Antibody Fv variants against a helix-turn-helix protein

The target is a helix-turn-helix protein from the Terrabacteria group: MIKSEPRLWLIEKRGANNQQEVASKAGIDRSFYSQIENGSRNPSVNTAKKIAKALNFEWTLFFNQYGGDRQQ

The starting Fv, with its heavy chain (HC) and light chain (LC) each numbered sequentially: VH: EVQLVQSGAEVKKPGESLKISCKGSGYTFTSYLIGWVRQMPGKGLEWMGIIFPEYSSARYSPSFQGQVTISADKSITTAYLQWSSLKASDTAMYYCARLVEPFGLDYWGQGTLVTVSS VL: DIVMTQTPLSSPVTLGQPASISCRSSQSLLDGYGSNSLSWLQQRPGQPPRLLIYDASKRFSGVPDRFSGSGAGTDFTLKISRVEAEDVGVYYCMQTLQLRKTFGGGTKVEIK

The two are predicted to dock like this:
């Protein structure tokens, strides 16, 4: 079913910035960013690109790390 | 000043349990990942896994999945590495280190020597 | 897994002479923003590792300028311009591209 696994790779990318700083740079609500980070929500492609730009990583990391390991 | 202080050396027998600690200070403990690294006698460094203390979420290298437990108690700014049943092959130095972009592992604990002898 | 291969295994050096250590990765460490996600660690005898170089070429705080890093993609080099007695130890490269870090096998620098 639905699995809520925190995105530890995203936490690493955030580094010393707090969640509000990232959310502001990405132009999204802090609580929505927090849900993406803790794994309870998935970003859209647009949101993934905004976060990735704010933290200088490839937005495809949101999607590639789940390839092959999901259950239907 | 950022410090990671580990518990003292341990001498154990095979089959015994063990929990070693890594206490962080001088920074906001819950804001950073903590990694664990094994160094077997005379050998190089091996990545064991990480934890994010705020969520108590751990991830393991495949070699260590199911072999150890990584945990944290954020109320006392401490991360833990534990075994339910030690083996002689667990004899090694164990380090904790703070994980942060772009450095990788910027500050390291002093290490905990674990000796498991039959 | 990204495999990190270091050469040489041992580097005996005369005091005051340069040392050069090579690290090769099984895949590119270049991220999408032009940074090479490679760090160098120093482990002096009896001590924990310490960070020397990050992003392939940037010195960490407090690291003497005789240490320099270079390289890109899959090939990286750590140089010590003039080896001092305190530089004895084992040097490791570490890829930082992925959450799961991997280390080179280490290069022992010693005074001959």
């Amino acid at each position: 079913m639905i699995k809520s696994e925190p995105r530890l790779w995203l936490i690493e990318k955030r580094g010393a910035n707090n969640q509000q700083e990232v959310a502001s740079k990405a132009g999204i609500d802090r609580s929505f960013y927090s849900q993406i980070e803790n794994g309870s929500r998935n970003p859209s492609v647009n949101t993934a690109k905004k976060i990735a730009k704010a933290l200088n990583f490839e937005w495809t990391l949101f999607f590639n790390q789940y390839g092959g390991d999901r259950q239907q | 000043e950022v410090q990671l202080v580990q518990s003292g050396a341990e001498v154990k027998k095979p089959g015994e349990s063990l929990k070693i600690s890594c206490k962080g200070s001088g920074y906001t403990f819950t804001s950073y990942l903590i990694g664990w690294v094994r160094q077997m006698p005379g050998k190089g460094l091996e990545w064991m896994g990480i934890i994010f203390p705020e969520y108590s979420s751990a991830r393991y290298s495949p070699s260590f999945q199911g072999q150890v437990t990584i945990s944290a108690d954020k109320s006392i700014t401490t991360a833990y590495l534990q075994w339910s049943s030690l083996k002689a092959s667990d004899t090694a130095m164990y380090y904790c280190a703070r994980l942060v972009e772009p450095f990788g592992l910027d500050y390291w604990g002093q290490g905990t020597l674990v000796t498991v002898s039959s | 897994d990204i495999v990190m291969t270091q050469t040489p295994l041992s580097s005996p050096v005369t005091l005051g002479q340069p040392a050069s250590i090579s690290c090769r990765s099984s895949q590119s460490l270049l991220d999408g923003y032009g940074s090479n996600s490679l760090s160098w660690l120093q482990q002096r005898p009896g001590q924990p590792p310490r960070l020397l170089i990050y992003d392939a070429s940037k010195r960490f705080s407090g690291v003497p300028d005789r240490f320099s890093g270079s390289g890109a993609g899959t090939d990286f080099t750590l140089k010590i311009s003039r080896v001092e007695a305190e530089d004895v130890g084992v040097y490791y490269c570490m890829q930082t591209l992925q959450l799961r870090k991997t280390f080179g096998g280490g290069t022992k620098v010693e005074i001959k």

Nothing here has been tested at the bench, and all structures and outcomes are computed predictions.

1. HC Y55T ranks far worse than the starting design, which remains the baseline. This CDR-H2 tyrosine lies against target P6, I11 and N38 and hydrogen bonds to target Q19 and E37. Threonine keeps a hydroxyl but is probably too short to reach those partners, although the variant has no reliable modelled pose to confirm that.

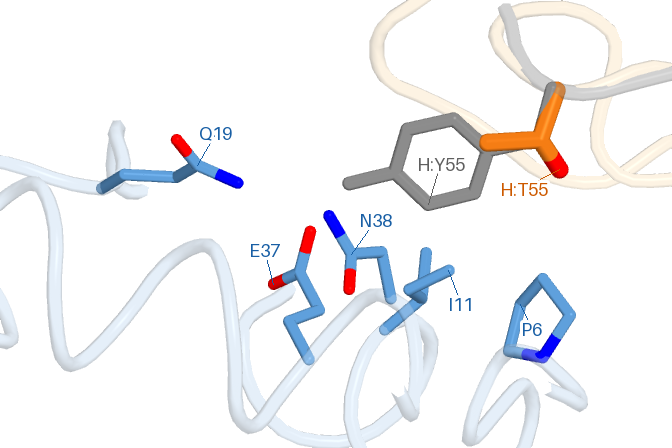
HC Y55T laid onto the baseline pose near target P6, I11, Q19, E37 and N38, with the old side chain gray, the new one orange and target residues blue. Only one of the repeated predictions is pictured each time, with dashes for its possible hydrogen bonds; the text goes by what most predictions agree on, which may be fewer bonds.

2. HC S31Q ranks far better and becomes the baseline. Serine at this CDR-H1 position only grazes target G15, whereas glutamine hydrogen bonds to the backbone of target G15 and N17. The longer side chain seems to bring its amide within reach of a loop whose main chain is available for bonding. Elsewhere, HC R59 gains contact with target Q72.

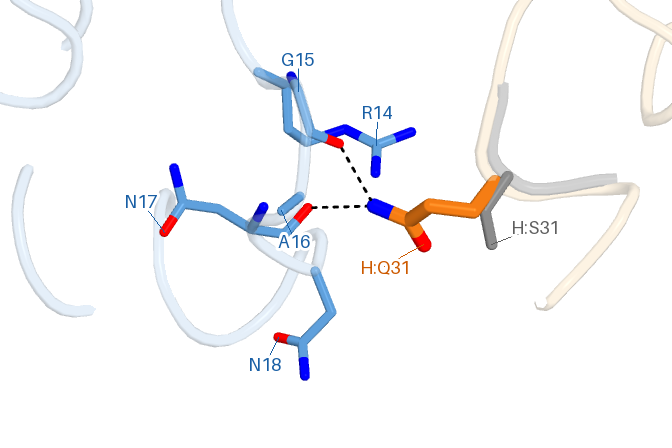
HC S31Q beside target R14 through N18.

3. With HC Y55G, the design ranks far worse than the baseline and cannot be placed on the target with confidence. Glycine has nothing to replace the ring's packing on target P6 and I11 or the hydrogen bonds to target Q19 and E37. It may also loosen CDR-H2.

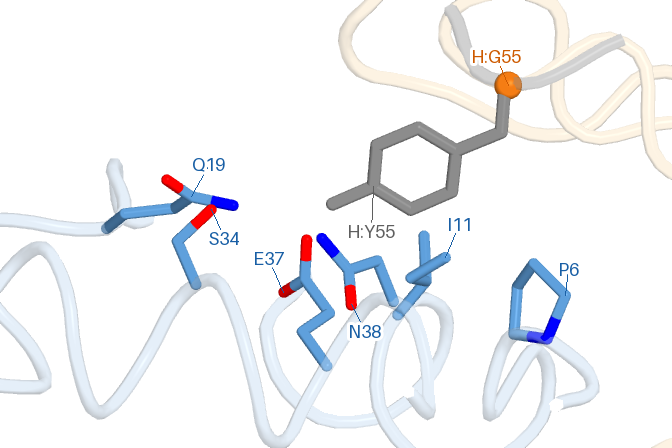
HC Y55G laid onto the baseline pose, with target P6, I11, Q19, E37 and N38.

4. HC Y55F also ranks far worse. Phenylalanine keeps the ring and lacks only the hydroxyl, which suggests that the bonds to target Q19 and E37 are central to what tyrosine contributes. That inference rests on the old contacts, since the new pose is uncertain.

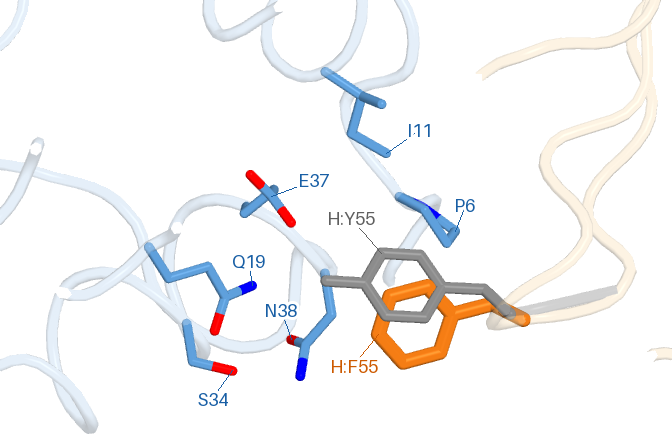
HC Y55F superimposed on the baseline pose, among target P6, I11, Q19, E37 and N38.

5. LC Y33F, in CDR-L1, ranks far worse than the baseline. The tyrosine rests on target N56 and F57 and hydrogen bonds to the F57 backbone. Phenylalanine has no hydroxyl to offer, but without a dependable pose the contacts do not establish why the drop is so large.

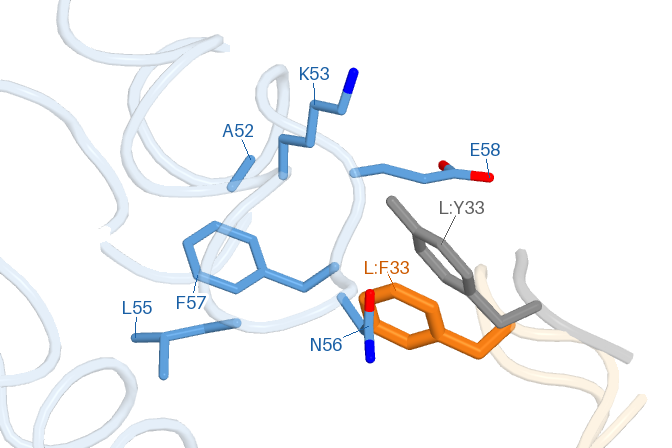
LC Y33F laid onto the baseline pose, near target N56, F57 and E58.

6. The HC R59H variant ranks worse. In the baseline, this CDR-H2 arginine forms a salt bridge with target E5, hydrogen bonds to the backbone of target P6 and lies along target L8 and Q72. Histidine, shorter and mostly neutral, only brushes target L8 and D69, and HC L33 loses its contact with target L8. Both reach and charge probably matter here.

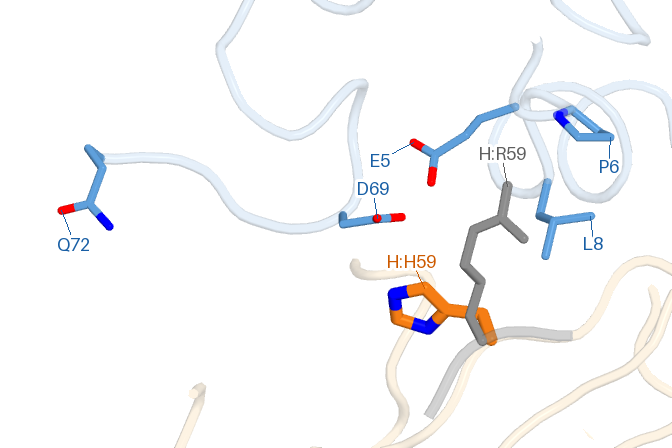
HC R59H with target E5, P6, L8, D69 and Q72.

7. HC Y32V ranks far worse. The CDR-H1 tyrosine covers target G15 and A16, while valine makes no lasting contact with the target. Neighboring HC Q31 also loses its bonds to the backbone of target G15 and N17, and HC L33 leaves target L8, though HC V100 picks up target G15. The ring may therefore help position its neighbors as well as doing its own packing.

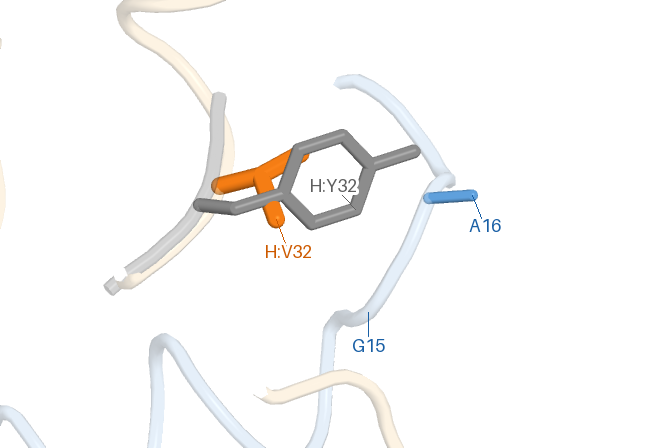
HC Y32V next to target G15 and A16.

8. HC S57W leaves the design ranking worse. The small CDR-H2 serine touches target P6, and tryptophan extends that to target L8, I11 and N38. However, HC Y55 loses its packing against target P6 and I11 and its hydrogen bond to target Q19. The indole appears to compete for a surface that the tyrosine uses to better effect.

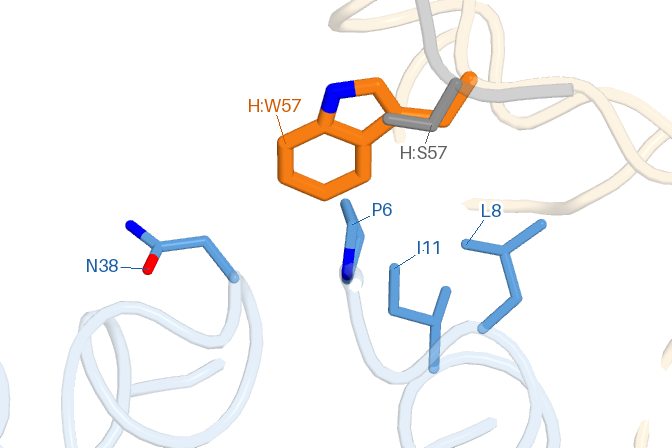
HC S57W with target P6, L8, I11 and N38.

9. HC R59Q ranks worse than the baseline. Glutamine is polar but uncharged, and it merely skims target L8, giving up the salt bridge to target E5 and the bond to the target P6 backbone. LC Q98 also loses contact with target Q71. A new bond from HC Q31 to the backbone of target A16 apparently does not compensate.

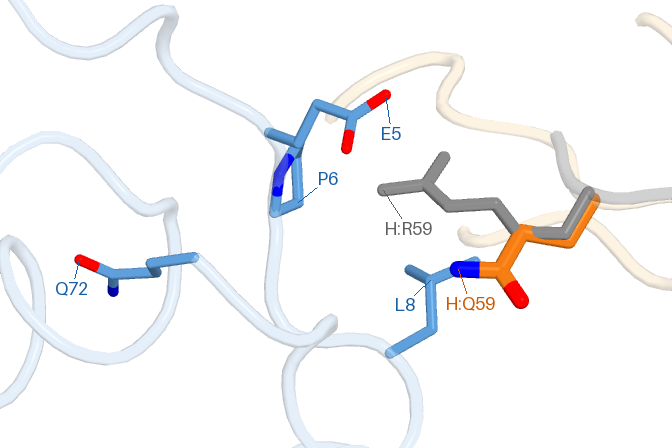
HC R59Q near target E5, P6, L8 and Q72.

10. For HC Y55L, the ranking is far worse, and no trustworthy pose emerges. Leucine could in principle suit the nonpolar target P6 and I11, but its side chain cannot hydrogen bond to target Q19 or E37. Taken with threonine, glycine and phenylalanine, it points to a need for a hydroxyl held out at the end of a ring.

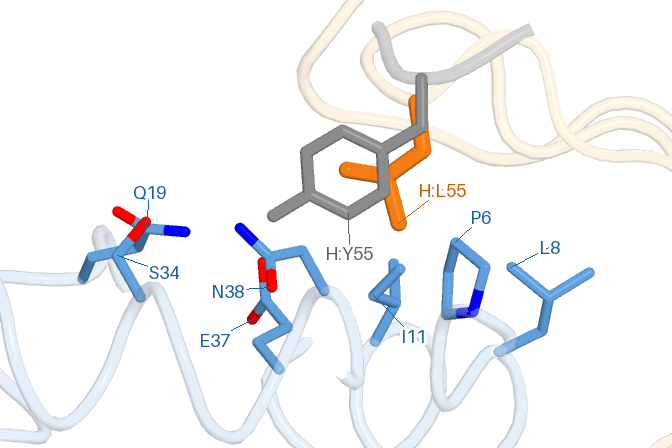
HC Y55L overlaid on the baseline pose, with target P6, I11, Q19, E37 and N38.

11. HC R59W ranks worse. Tryptophan settles against target D69 and Q71 in place of arginine's partners, and HC L33 again loses target L8. Meanwhile HC Q31 trades its bond to the target G15 backbone for one to A16, and HC V100 meets target G15. Histidine, glutamine and tryptophan all forfeit the polar links to target E5 and P6, a likely shared cause of their lower ranks.

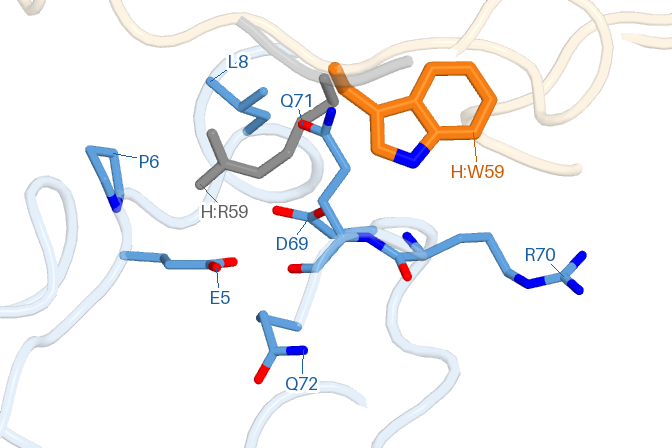
HC R59W among target E5, P6, L8, D69, Q71 and Q72.

12. HC I50R, in CDR-H2, ranks far worse. Isoleucine makes a hydrophobic contact with L8 on a target helix. A long, charged arginine would probably crowd that spot and be costly to bury, but the variant's placement is too uncertain to show this.

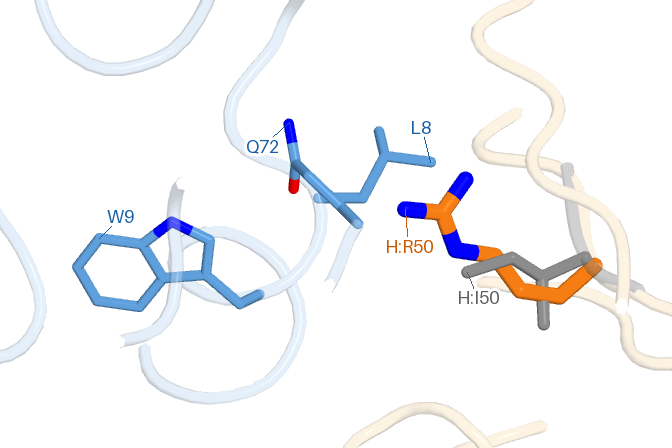
HC I50R laid onto the baseline pose, with target L8, W9 and Q72.

13. The HC Y32P variant ranks far worse and yields no convincing pose. Proline removes the aromatic ring that covers target G15 and A16. It also restricts the backbone and lacks an amide hydrogen, so it could distort CDR-H1 right beside HC Q31.

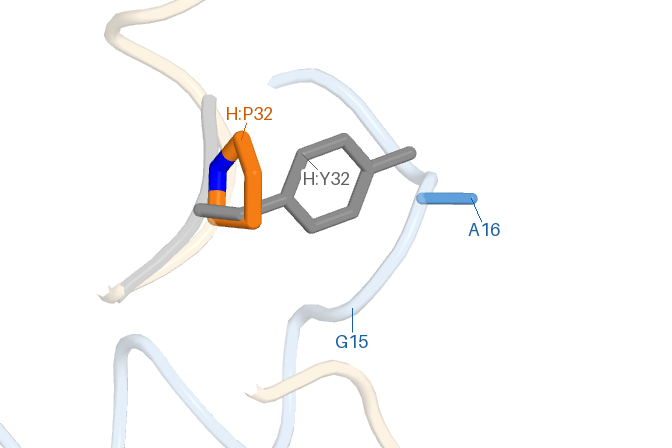
HC Y32P with target G15 and A16.

14. HC Y32M ranks worse. Methionine still lies against target G15 and A16, which may be why it costs less than valine or proline. HC Q31 loses its bond to the target G15 backbone but touches target N18, HC V100 reaches target G15, and HC E101 gains a main-chain bond with target E12. These mixed changes do not clearly explain the decline, though a flat, rigid ring may fit this loop better than a flexible chain.

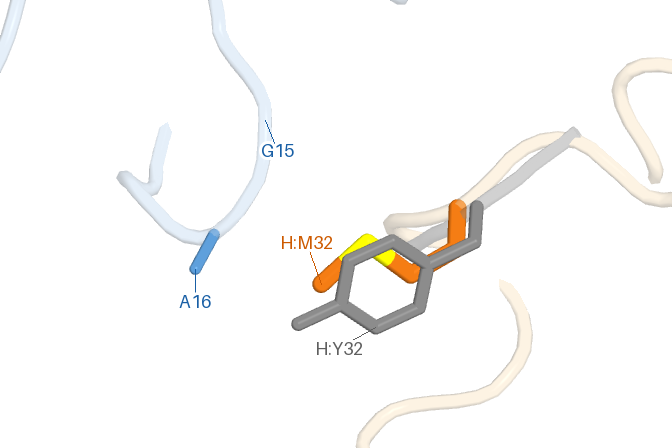
HC Y32M beside target G15 and A16.

15. HC E101G ranks better, so the baseline is now HC S31Q+E101G. The CDR-H3 glutamate forms a salt bridge with target K13 but also sits against the like-charged target E12. Glycine gives up the bridge and makes a backbone-to-backbone hydrogen bond with that same E12, and relief from repulsion plausibly outweighs the loss. In addition, HC V100 contacts target G15, and HC Q31 shifts a bond from the backbone of target G15 to that of A16.

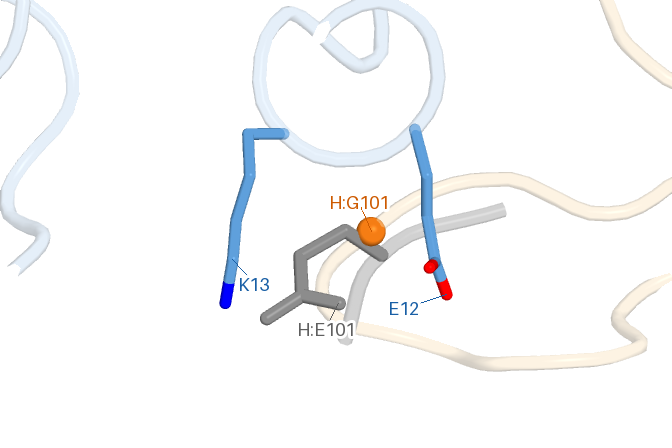
HC E101G with target E12 and K13.

16. LC Y33L ranks about level with the baseline and is not carried forward. Leucine keeps the packing against target N56 and F57 without the hydrogen bond to the F57 backbone, so that bond looks dispensable here. The missing hydroxyl is thus a poor explanation for the phenylalanine result on the earlier baseline, which remains unexplained.

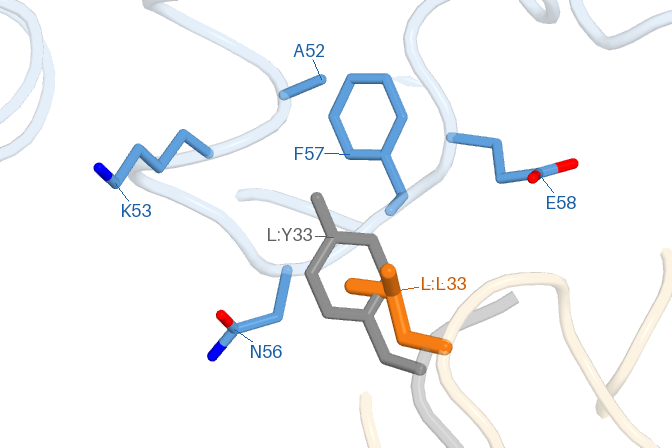
LC Y33L near target A52, K53, N56, F57 and E58.

17. With HC F52S, the design ranks better, and the edit is kept. The CDR-H2 phenylalanine presses against target I11, whereas serine makes only glancing contact with target L8 and I11. Elsewhere, the backbone of HC Q31 gains a hydrogen bond to target R14. Removing bulk may let the heavy chain seat more comfortably, but the local contacts alone do not account for the gain.

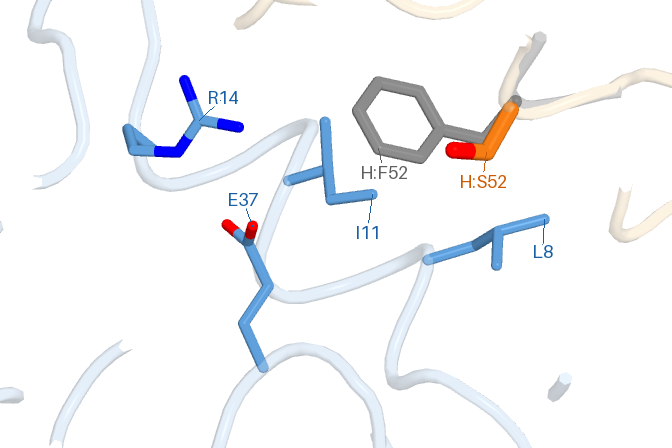
HC F52S with target L8, I11, R14 and E37.

The best design overall is HC S31Q+F52S+E101G, which ranks far better than the start and has a confidently predicted interface: VH: EVQLVQSGAEVKKPGESLKISCKGSGYTFTQYLIGWVRQMPGKGLEWMGIISPEYSSARYSPSFQGQVTISADKSITTAYLQWSSLKASDTAMYYCARLVGPFGLDYWGQGTLVTVSS VL: DIVMTQTPLSSPVTLGQPASISCRSSQSLLDGYGSNSLSWLQQRPGQPPRLLIYDASKRFSGVPDRFSGSGAGTDFTLKISRVEAEDVGVYYCMQTLQLRKTFGGGTKVEIK

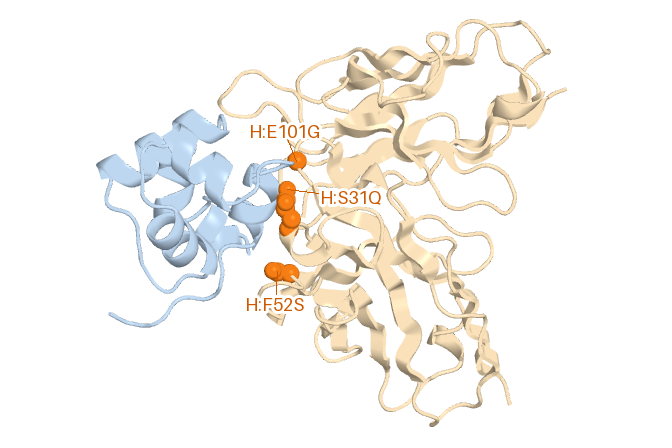
The whole final complex, with the target pale blue, the binder pale orange and the side chains that differ from the start as orange spheres.

For this target, the predictions favor nonpolar packing on the helix bearing L8 and I11, surrounded by well-placed polar groups. HC L33, HC I50 and LC L99 supply that packing. Beside it, HC 55 needs tyrosine to reach target Q19 and E37, and HC 59 prefers arginine for target E5 and the P6 backbone. The target loop from G15 to N18 is best served by a long amide side chain at HC 31 and tyrosine at HC 32. Near target E12, which pairs with LC K101, glycine at HC 101 is preferred to glutamate. LC 33 accepts tyrosine or leucine against target N56 and F57, though phenylalanine fares badly.

The predictions argue against placing a charge at HC 50, an acid next to target E12, or valine or proline at HC 32. They also favor serine over the large aromatics tried at HC 52 and HC 57, even though those rings touch the target more.